# Antibody Fv replacements against bacterial glutaredoxin-3

The target, glutaredoxin-3: MARDVTVYTTSTCPHCSHVKEFLSQKGVRFKEFNVADDERARDEMVRKTGRMAVPTIIVDGHVVVGFNRSELEKLLMQ

The starting heavy (HC) and light (LC) chains, each numbered sequentially: VH: QVQLVQSGAEVAKPGTSVKLSCKASGYDFTGYSIQWVKQRPGQGLEWIGTIYPLFNWTGYAQKFQGKATLTADKSSKTVYMHLSSLASEDSAVYYCARRDIEGIYGMDYWGQGTSVTVSS VL: DIVMTQSHLSMSTSLGDPVSITCKASQDIGNELAWYQQKPGQSPRRLIYSASSRAIGVPDRFTGSGAGTDFTFTISSVQAEDLAVYYCQQTLRLPLTFGGGTKLEIK

Folding the sequences together gives this model.
């Protein structure tokens, strides 16, 4: 039914808006955390991924860093 | 022009500390992180740690935990690295370099390096 | 920590010849790899990011390839100004570890 998709962003990150637009166009619901404003989400992102990087997308536990369209399409088609 | 200008050479006694600076210009300071890299004479590059001025967040290689402390001053667009309890193995050139907050483009602009010499 | 290994500490080549420098990661890093050039007495300069993407202003003779754990940096026709140490770095996660470097010498 619903996929477990989380997106870590900042409000000033251009590729972050590209990821959100892509997911929206695909009809994919996602949780979004702004890591500039949410220290807890920031720490969790680093704990889970080892990265302080945006955008970071987690699709059913699989990490994609940056707007990698082909990797996201692959994961979303599973 | 993107520039990272580092502070001048340091000569210090063992057991003391130094504070190095890296002043950024020519770009949105909060849109990038600053990385610090150590290079001992005739040796390779060693990553020390990172600071994200936008988040006021730092991360360090375990070897440098407690040795190096990174801080940033947004108003002067300057990052500082404090090195404590100096010993001979801390004698090196220290570079700052910027990295995008997406973390995919690598370290695109580097400072000129600051030489630290710990005299015995 | 992800260990980056450059198996050759140095390599000798002749002007105009190709040369390839290898880098191995201790675990799968996808394409999260950068290559840097450091000429004597200078700061490092980024040449390649994302394993194969050439930075702006980097000549076409410099290329990168590979994915996963095995990466190659190639200079198609070595020129005198290419005398340097070349480092790989994984960019996947902290700490952003470097390879040990490979010094290119010209015969």
């Amino acid at each position: 039914m619903a996929r477990d998709v989380t997106v870590y962003t900042t409000s000033t990150c251009p590729h972050c808006s590209h990821v959100k637009e892509f997911l929206s166009q695909k009809g994919v619901r996602f949780k979004e955390f702004n890591v500039a404003d949410d220290e807890r989400a920031r720490d969790e992102m680093v704990r889970k991924t080892g990265r302080m990087a945006v955008p970071t997308i987690i699709v059913d536990g699989h990490v994609v860093v940056g707007f990698n369209r082909s990797e996201l399409e692959k994961l979303l088609m599973q | 022009q993107v520039q990272l200008v580092q502070s001048g050479a340091e000569v210090a006694k063992p057991g003391t500390s130094v504070k190095l600076s890296c002043k950024a210009s020519g770009y949105d300071f909060t849109g990038y992180s600053i990385q610090w890299v150590k290079q001992r004479p005739g040796q390779g590059l060693e990553w020390i740690g990172t600071i994200y001025p936008l988040f006021n967040w730092t991360g360090y290689a375990q070897k440098f935990q407690g040795k190096a402390t990174l801080t940033a001053d947004k108003s002067s667009k300057t990052v500082y690295m404090h090195l404590s309890s100096l010993a001979s193995e801390d004698s090196a050139v220290y570079y700052c370099a910027r990295r995008d907050i997406e973390g995919i483009y690598g370290m695109d602009y580097w400072g000129q390096g600051t030489s630290v010499t710990v005299s015995s | 920590d992800i260990v980056m290994t450059q198996s050759h500490l140095s390599m000798s080549t002749s002007l105009g010849d190709p040369v390839s420098i290898t880098c191995k990661a201790s675990q799968d890093i996808g394409n999260e790899l950068a290559w840097y050039q450091q000429k004597p007495g200078q700061s490092p300069r980024r040449l390649i990011y994302s394993a194969s993407s050439r930075a702006i202003g980097v000549p076409d003779r410099f290329t990168g390839s590979g994915a996963g754990t095995d990466f190659t940096f190639t200079i198609s026709s070595v020129q005198a100004e290419d005398l340097a140490v070349y480092y790989c770095q994984q960019t996947l996660r902290l700490p952003l570890t470097f390879g040990g470097g490979t010094k290119l010498e010209i015969k």

All structures and binding effects here are a model's predictions, presumably reasonable guesses, and none has been measured.

## LC L94W

Q: What happens when tryptophan replaces LC L94, in CDR-L3?

A: Predicted binding is reduced. The leucine makes a backbone-to-backbone hydrogen bond with G50, in a target loop. The tryptophan candidate has no reliable pose, so its contacts cannot be read. The double ring may be too bulky here, but that is a guess. The starting design remains the parent sequence, the best so far and the base for the next candidate.

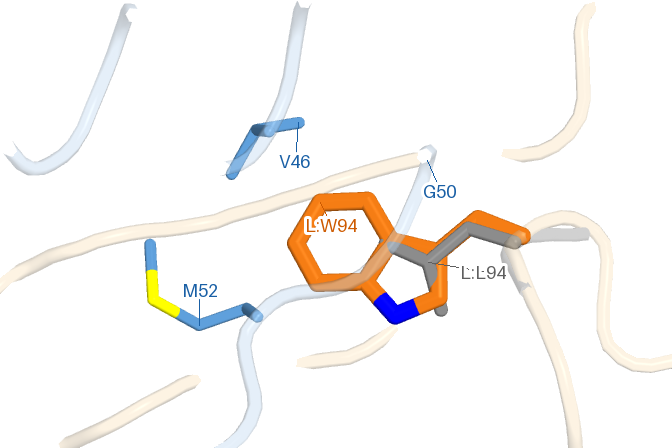
LC L94W, laid onto the earlier pose near target V46, G50 and M52, with the old side chain gray, the new one orange and target residues blue. Only one of the repeated predictions is pictured each time, with dashes for its possible hydrogen bonds; some don't hold up in repeat predictions, and the text doesn't count them.

## LC T91V

Q: How does the candidate with LC T91V fare?

A: Predicted binding is essentially unchanged. This CDR-L3 threonine only grazes target R51, and valine keeps its branched shape while dropping the hydroxyl. The model cannot place the candidate with confidence, so there are no new contacts to interpret. The threonine stays.

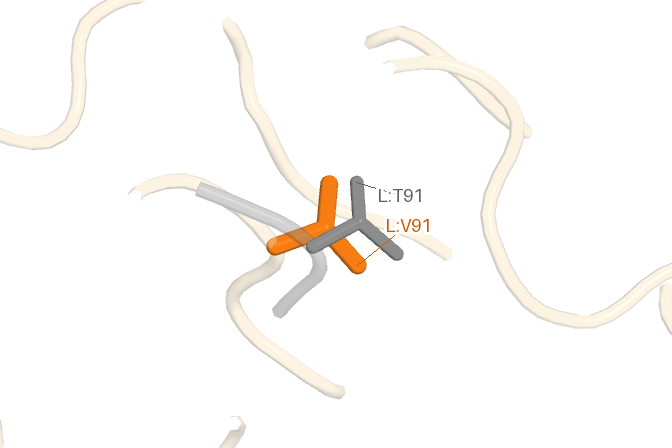
LC T91V, with no target residue close enough to be drawn.

## LC L94Y

Q: What does tyrosine do in place of LC L94?

A: It brings a large predicted gain. The backbone bond to target G50 survives, and the new side chain lies against target R51 and M52 while hydrogen bonding to the M52 backbone. Tyrosine seems to suit this loop because it offers both a flat face for long side chains to rest on and a hydroxyl for an exposed backbone group. Size alone is an unlikely explanation, given the result with tryptophan. This candidate becomes the parent sequence.

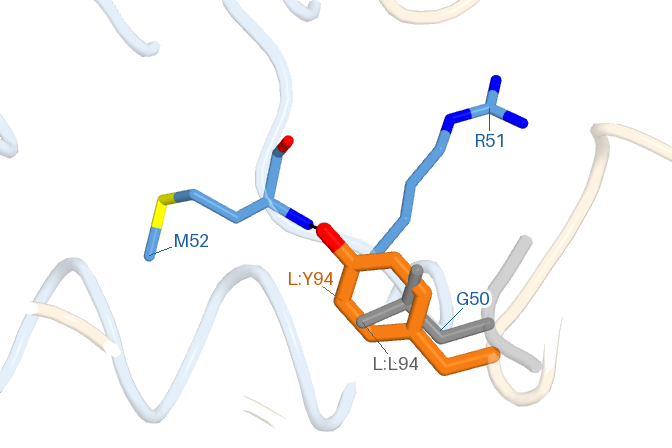
LC L94Y beside target G50, R51 and M52.

## LC G30Q, L92K and Y94L

Q: What follows from combining LC G30Q, L92K and Y94L?

A: The result is a large predicted loss. Returning LC 94 to leucine leaves only the bond to target G50, without the ring packing or the bond to M52. LC K92 keeps the backbone bond to target R51 and rests against it, but brings positive charge close to positive charge. LC Q30, in CDR-L1, merely brushes target R51 and E71, and LC T91 loses a backbone bond to R51 that it makes in the parent sequence.

Removing the tyrosine probably matters, given its earlier effect, though the three replacements cannot be separated here. None is kept.

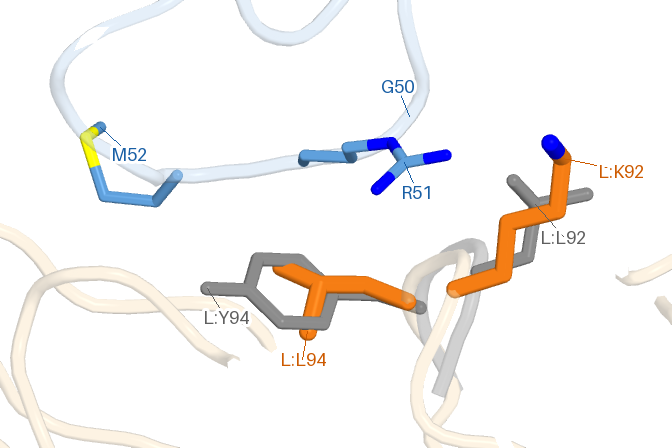
LC Y94L and L92K with target G50, R51 and M52.

## HC G31L

Q: What is the effect of HC G31L, in CDR-H1?

A: Predicted binding is improved. The glycine has no lasting contact with the target, whereas leucine reaches T12 in a target loop and packs against it. The added nonpolar contact is a plausible source of the gain, and it comes at a position with no existing contact to give up. HC L31 joins the parent sequence.

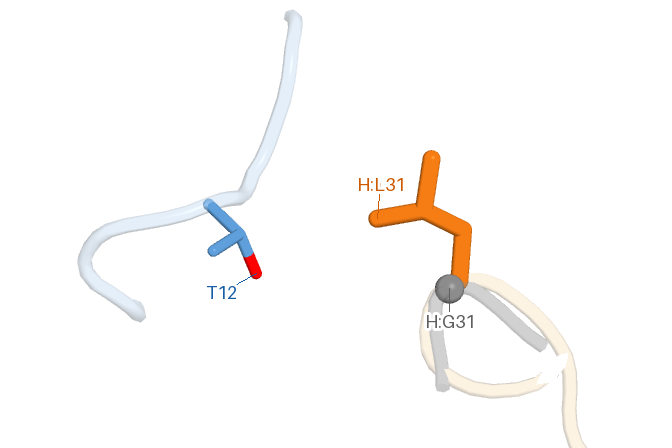
HC G31L next to target T12.

## HC E102D and LC E32Q

Q: How do HC E102D and LC E32Q perform together?

A: They give a predicted loss. HC E102, in CDR-H3, lies against target H15 and P55. Aspartate has the same charge but is one carbon shorter, and it gives up that packing while making a backbone-to-backbone bond with target V54. In CDR-L1, neutral LC Q32 trades the salt bridge with target R51 for contact with V65, on a target strand. The shorter reach, the missing salt bridge or both could be responsible. The parent sequence keeps both glutamates.

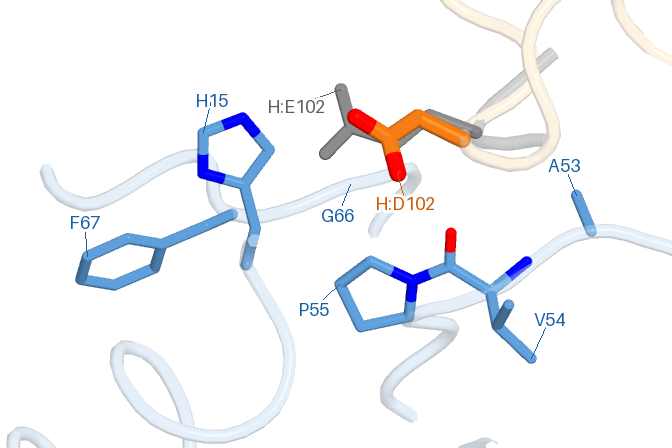
HC E102D among target H15, A53, V54, P55, G66 and F67.

## HC G103R

Q: What does HC G103R do to predicted binding?

A: It is sharply reduced. In the parent sequence, this CDR-H3 glycine makes only glancing contact with target R51. No dependable pose emerges for the arginine candidate, so contacts cannot explain the result. The loop may need glycine's small size or backbone freedom, and another positive charge near target R51 could also be unwelcome. The glycine is retained.

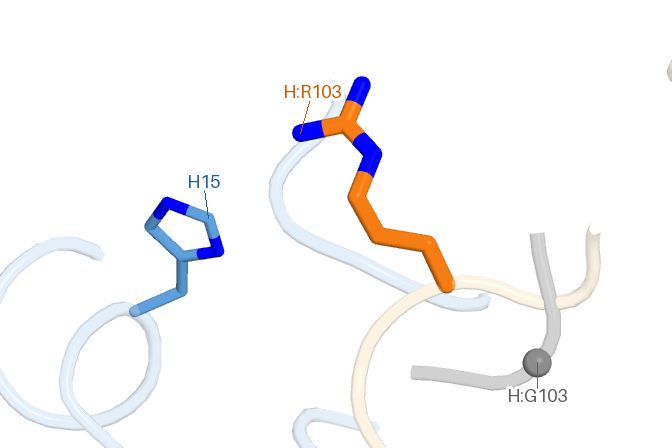
HC G103R with target H15.

## HC E102I

Q: What comes of placing isoleucine at HC 102?

A: A large predicted loss follows. Where glutamate settles against target H15 and P55, isoleucine only skims H15, A53, V54, P55, V65 and G66. HC F55 picks up a contact with target V35, which evidently does not compensate. A short, branched, nonpolar side chain appears to be a poor substitute for a long, flexible one with a polar tip. HC E102 stays.

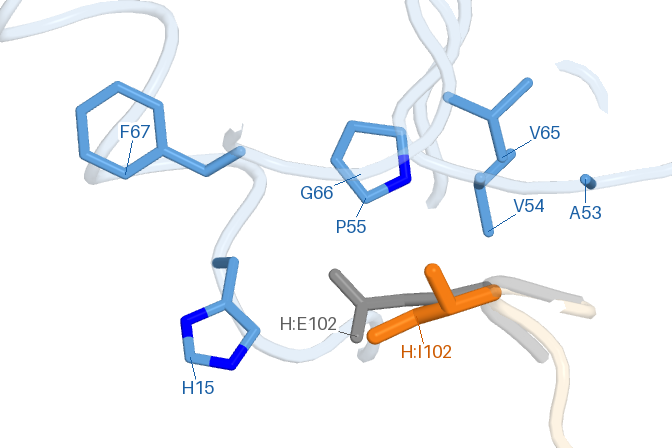
HC E102I surrounded by target H15, A53, V54, P55, V65, G66 and F67.

## HC Y52F and LC G30N

Q: How does the pairing of HC Y52F with LC G30N turn out?

A: Predicted binding is improved. In CDR-H2, HC F52 keeps the ring against target M52 but loses the tyrosine's hydrogen bond to that residue's backbone. LC 30 has no stable target contact as either glycine or asparagine, and HC F55 gains packing against target V35.

These contacts do not clearly account for the gain, and neither replacement is tested alone. They do suggest that the HC 52 hydroxyl is dispensable in this setting. Both replacements enter the parent sequence.

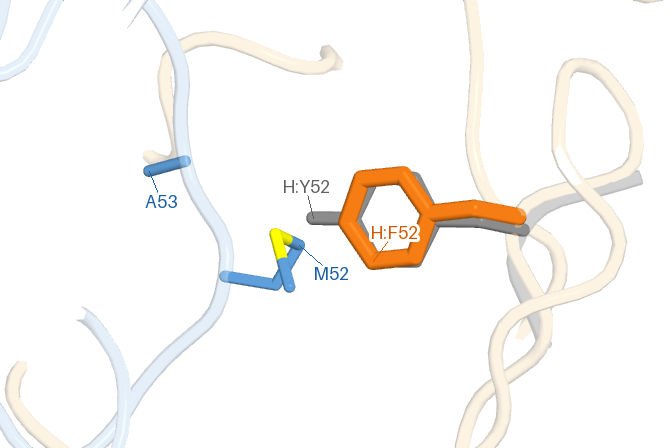
HC Y52F beside target M52 and A53.

## HC L31W and LC Y94V

Q: What happens with HC L31W and LC Y94V in one candidate?

A: Predicted binding is greatly reduced. HC W31 rests on target P14 instead of T12. LC V94 keeps the backbone bond to target G50 and contacts M52, but lacks the tyrosine's packing on R51 and its bond to the M52 backbone.

The surroundings shift too. HC T50, HC W57 and LC E32 gain contacts with target M52, M45 and V65, respectively, while HC L54 loses target T10 and HC F55 loses target M52. Either replacement could drive the loss, and both are discarded.

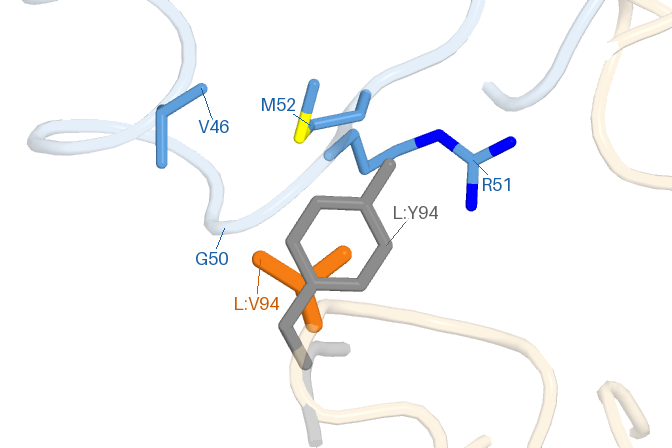
LC Y94V with target V46, G50, R51 and M52.

## HC L31G, LC L92K and LC Y94F

Q: What is the outcome of HC L31G together with LC L92K and Y94F?

A: This candidate shows a large predicted loss. Glycine at HC 31 gives up the contact with target T12, and HC F55 loses target V35. LC K92 preserves the backbone bond to target R51. LC F94 still bonds to target G50 and packs against R51 and M52, but has no hydroxyl to offer the M52 backbone.

The result fits a role for that hydroxyl without proving one, since the candidate also undoes the helpful HC G31L and adds a lysine. The parent sequence stands.

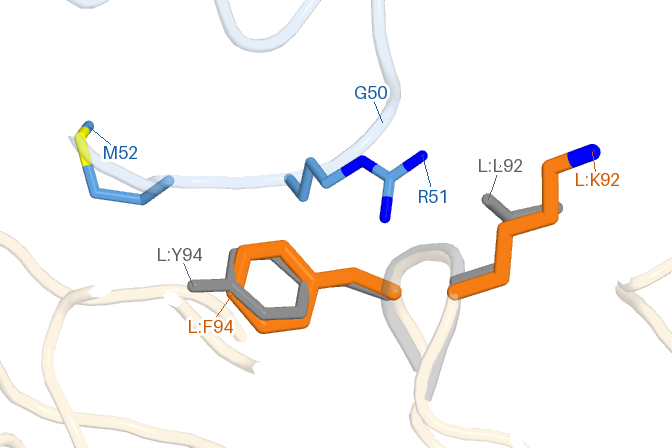
LC Y94F and L92K near target G50, R51 and M52.

## HC R99E

Q: What does reversing a CDR-H3 charge with HC R99E do?

A: It leaves predicted binding about unchanged. The arginine sits near the like charge of target R51, and glutamate turns that pairing into a salt bridge. HC E102 also gains packing on target G66 and a hydrogen bond to the target F67 backbone. However, HC E102 loses target P55, HC F55 loses target V35, and LC L92 loses its backbone bond to R51. These changes may cancel out, a reminder that a new salt bridge need not bring a net benefit. The replacement is not adopted.

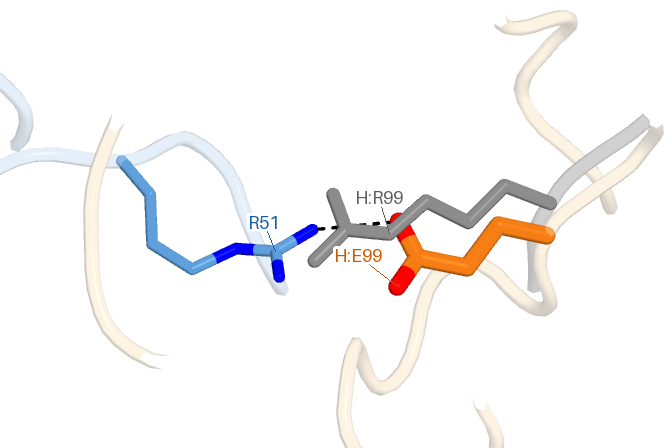
HC R99E facing target R51.

## HC R99E and LC L92R

Q: How does HC R99E fare alongside LC L92R?

A: Again, predicted binding is effectively unchanged. HC E99 forms the salt bridge with target R51, HC E102 gains the same contacts with target G66 and F67, and HC F55 loses target V35. LC R92 gives up the leucine's backbone bond to R51 and lies only loosely near target T49, R51 and V63. The arginine seems to find no firm partner here. The parent sequence stays as it is.

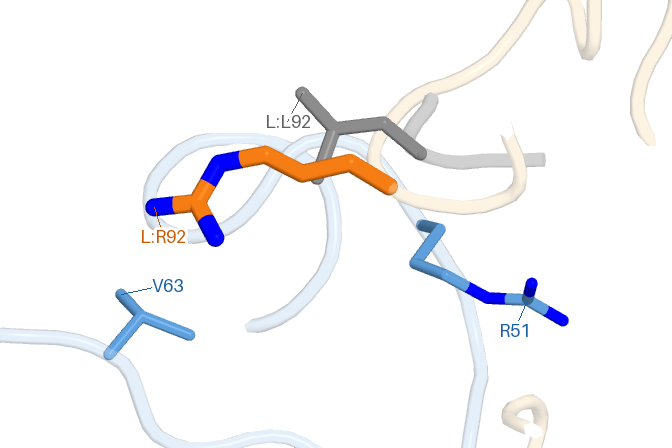
LC L92R near target R51 and V63.

## HC R99E, LC E32L and LC L92R

Q: What results from HC R99E, LC E32L and LC L92R together?

A: The combination yields a predicted gain. HC E99 makes the salt bridge with target R51, while LC 32 gives up its own and packs as leucine against target V65. LC R92, without the old backbone bond to R51, now hydrogen bonds to the backbone of target T49 and rests on target V63. As before, HC E102 gains target G66 and F67, and HC F55 loses target V35.

Only LC E32L distinguishes this candidate from the previous one, so it makes the difference in this background. Perhaps, once HC E99 pairs with R51, LC 32 is more useful covering the nonpolar strand than supplying another negative charge. All three replacements pass into the parent sequence.

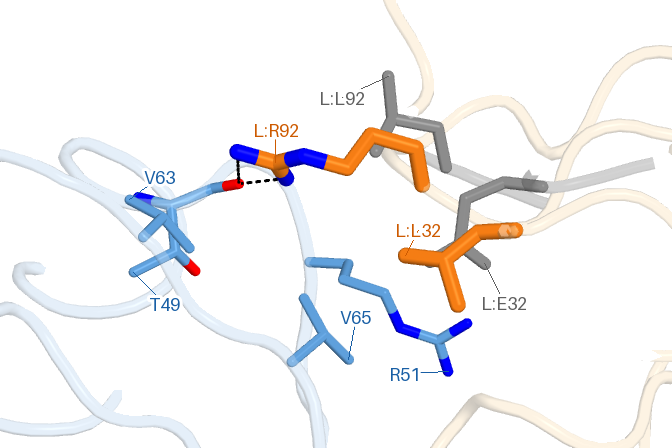
LC L92R and E32L with target T49, R51, V63 and V65.

## HC L54I

Q: What is the effect of HC L54I, in CDR-H2?

A: There is no clear predicted gain or loss. Leucine packs against target T10, while its isomer isoleucine makes just a faint contact with target T12. The T10 contact therefore seems to contribute little. The leucine remains.

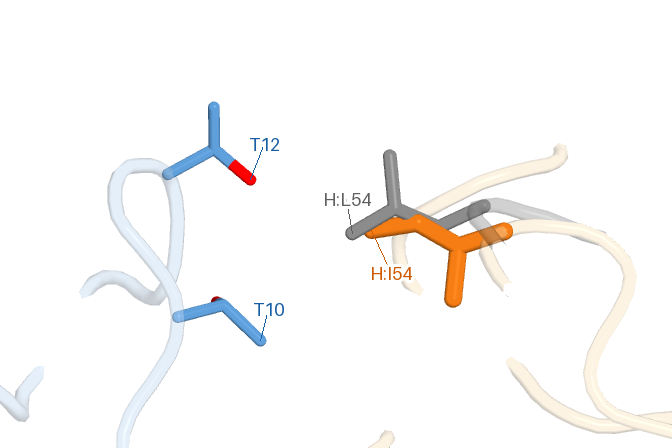
HC L54I beside target T10 and T12.

## LC L32Y and T91I

Q: How do LC L32Y and T91I compare with the parent sequence?

A: Predicted binding is much the same. LC Y32 keeps the packing against target V65 and adds a hydrogen bond to its backbone. LC I91 preserves the bond to target R51, which uses the binder's backbone and so need not depend on threonine. Meanwhile, HC E102 loses its packing on target P55, possibly offsetting the new bond. The pair appears tolerated but is not carried forward.

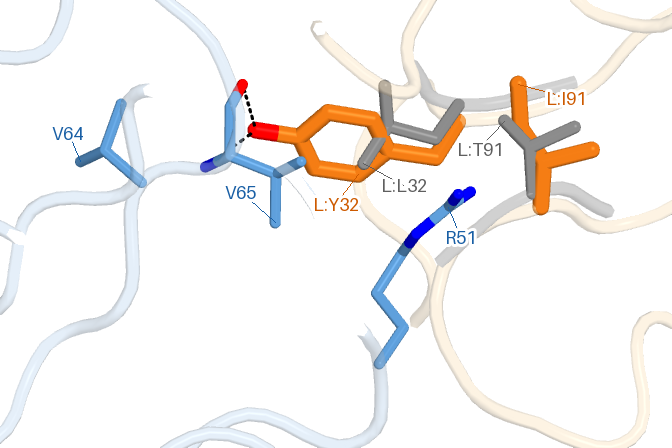
LC L32Y and T91I with target R51, V64 and V65.

## HC E102H

Q: What does histidine do in place of HC E102?

A: Predicted binding is reduced. Here the glutamate packs against target H15, P55 and G66 and hydrogen bonds to the target F67 backbone. Histidine retains only the H15 contact. Taken with the aspartate and isoleucine candidates, this suggests that the site prefers glutamate's combination of reach, flexibility and a carboxylate tip. The glutamate is kept.

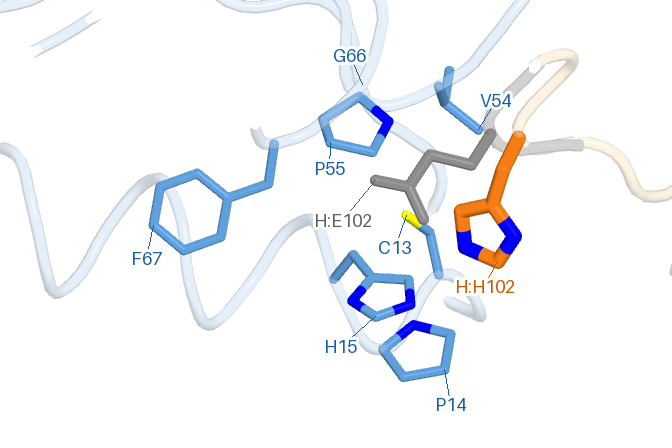
HC E102H among target C13, P14, H15, V54, P55, G66 and F67.

## The resulting design

The best design overall is the candidate that introduces HC R99E, LC E32L and LC L92R. It also carries HC G31L, HC Y52F, LC G30N and LC L94Y. Its predicted binding is greatly improved over the start, and its interface is modelled with confidence.

Its sequences are: VH: QVQLVQSGAEVAKPGTSVKLSCKASGYDFTLYSIQWVKQRPGQGLEWIGTIFPLFNWTGYAQKFQGKATLTADKSSKTVYMHLSSLASEDSAVYYCAREDIEGIYGMDYWGQGTSVTVSS VL: DIVMTQSHLSMSTSLGDPVSITCKASQDINNLLAWYQQKPGQSPRRLIYSASSRAIGVPDRFTGSGAGTDFTFTISSVQAEDLAVYYCQQTRRYPLTFGGGTKLEIK

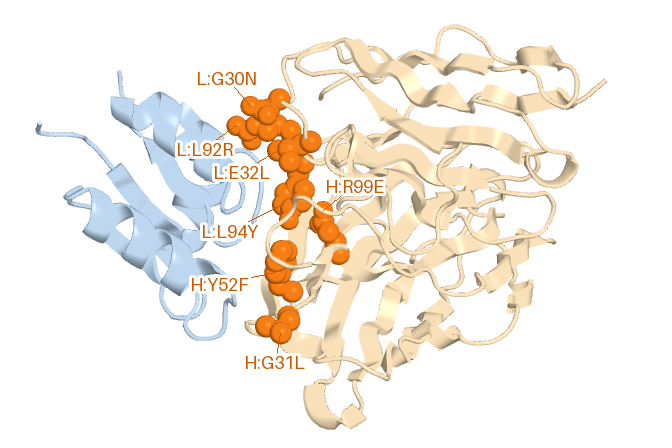
The whole final complex, with the target pale blue, the binder pale orange and side chains that differ from the start as orange spheres.

## What this target wants from a binder

The predictions favor a close fit around the target loop from G50 to M52. Tyrosine at LC 94 is the best-supported choice, pairing ring packing with a hydrogen bond to the M52 backbone. Aromatic HC F52, F55 and W57 also surround target M52, and HC I101 pairs its backbone with target V54.

Target R51 is best served, in these models, by a nearby acidic partner and a backbone hydrogen bond, finally supplied by HC E99 and LC T91. With HC E99 and LC R92 present, leucine is favored over glutamate at LC 32, where it joins HC I104 on target V65, and tyrosine appears tolerated. Glutamate is preferred at HC 102, reaching target H15, P55, G66 and F67. Leucine is favored over glycine at HC 31, although its contact with target T12 is not a firm feature of the final model.

The predictions argue against tryptophan at LC 94, arginine at HC 103, and isoleucine or histidine at HC 102. Aspartate at HC 102, lysine at LC 92, tryptophan at HC 31, and valine or phenylalanine at LC 94 warrant caution, but appear only in combinations. Above all, the predictions favor judging a new salt bridge or hydrogen bond together with the contacts it displaces.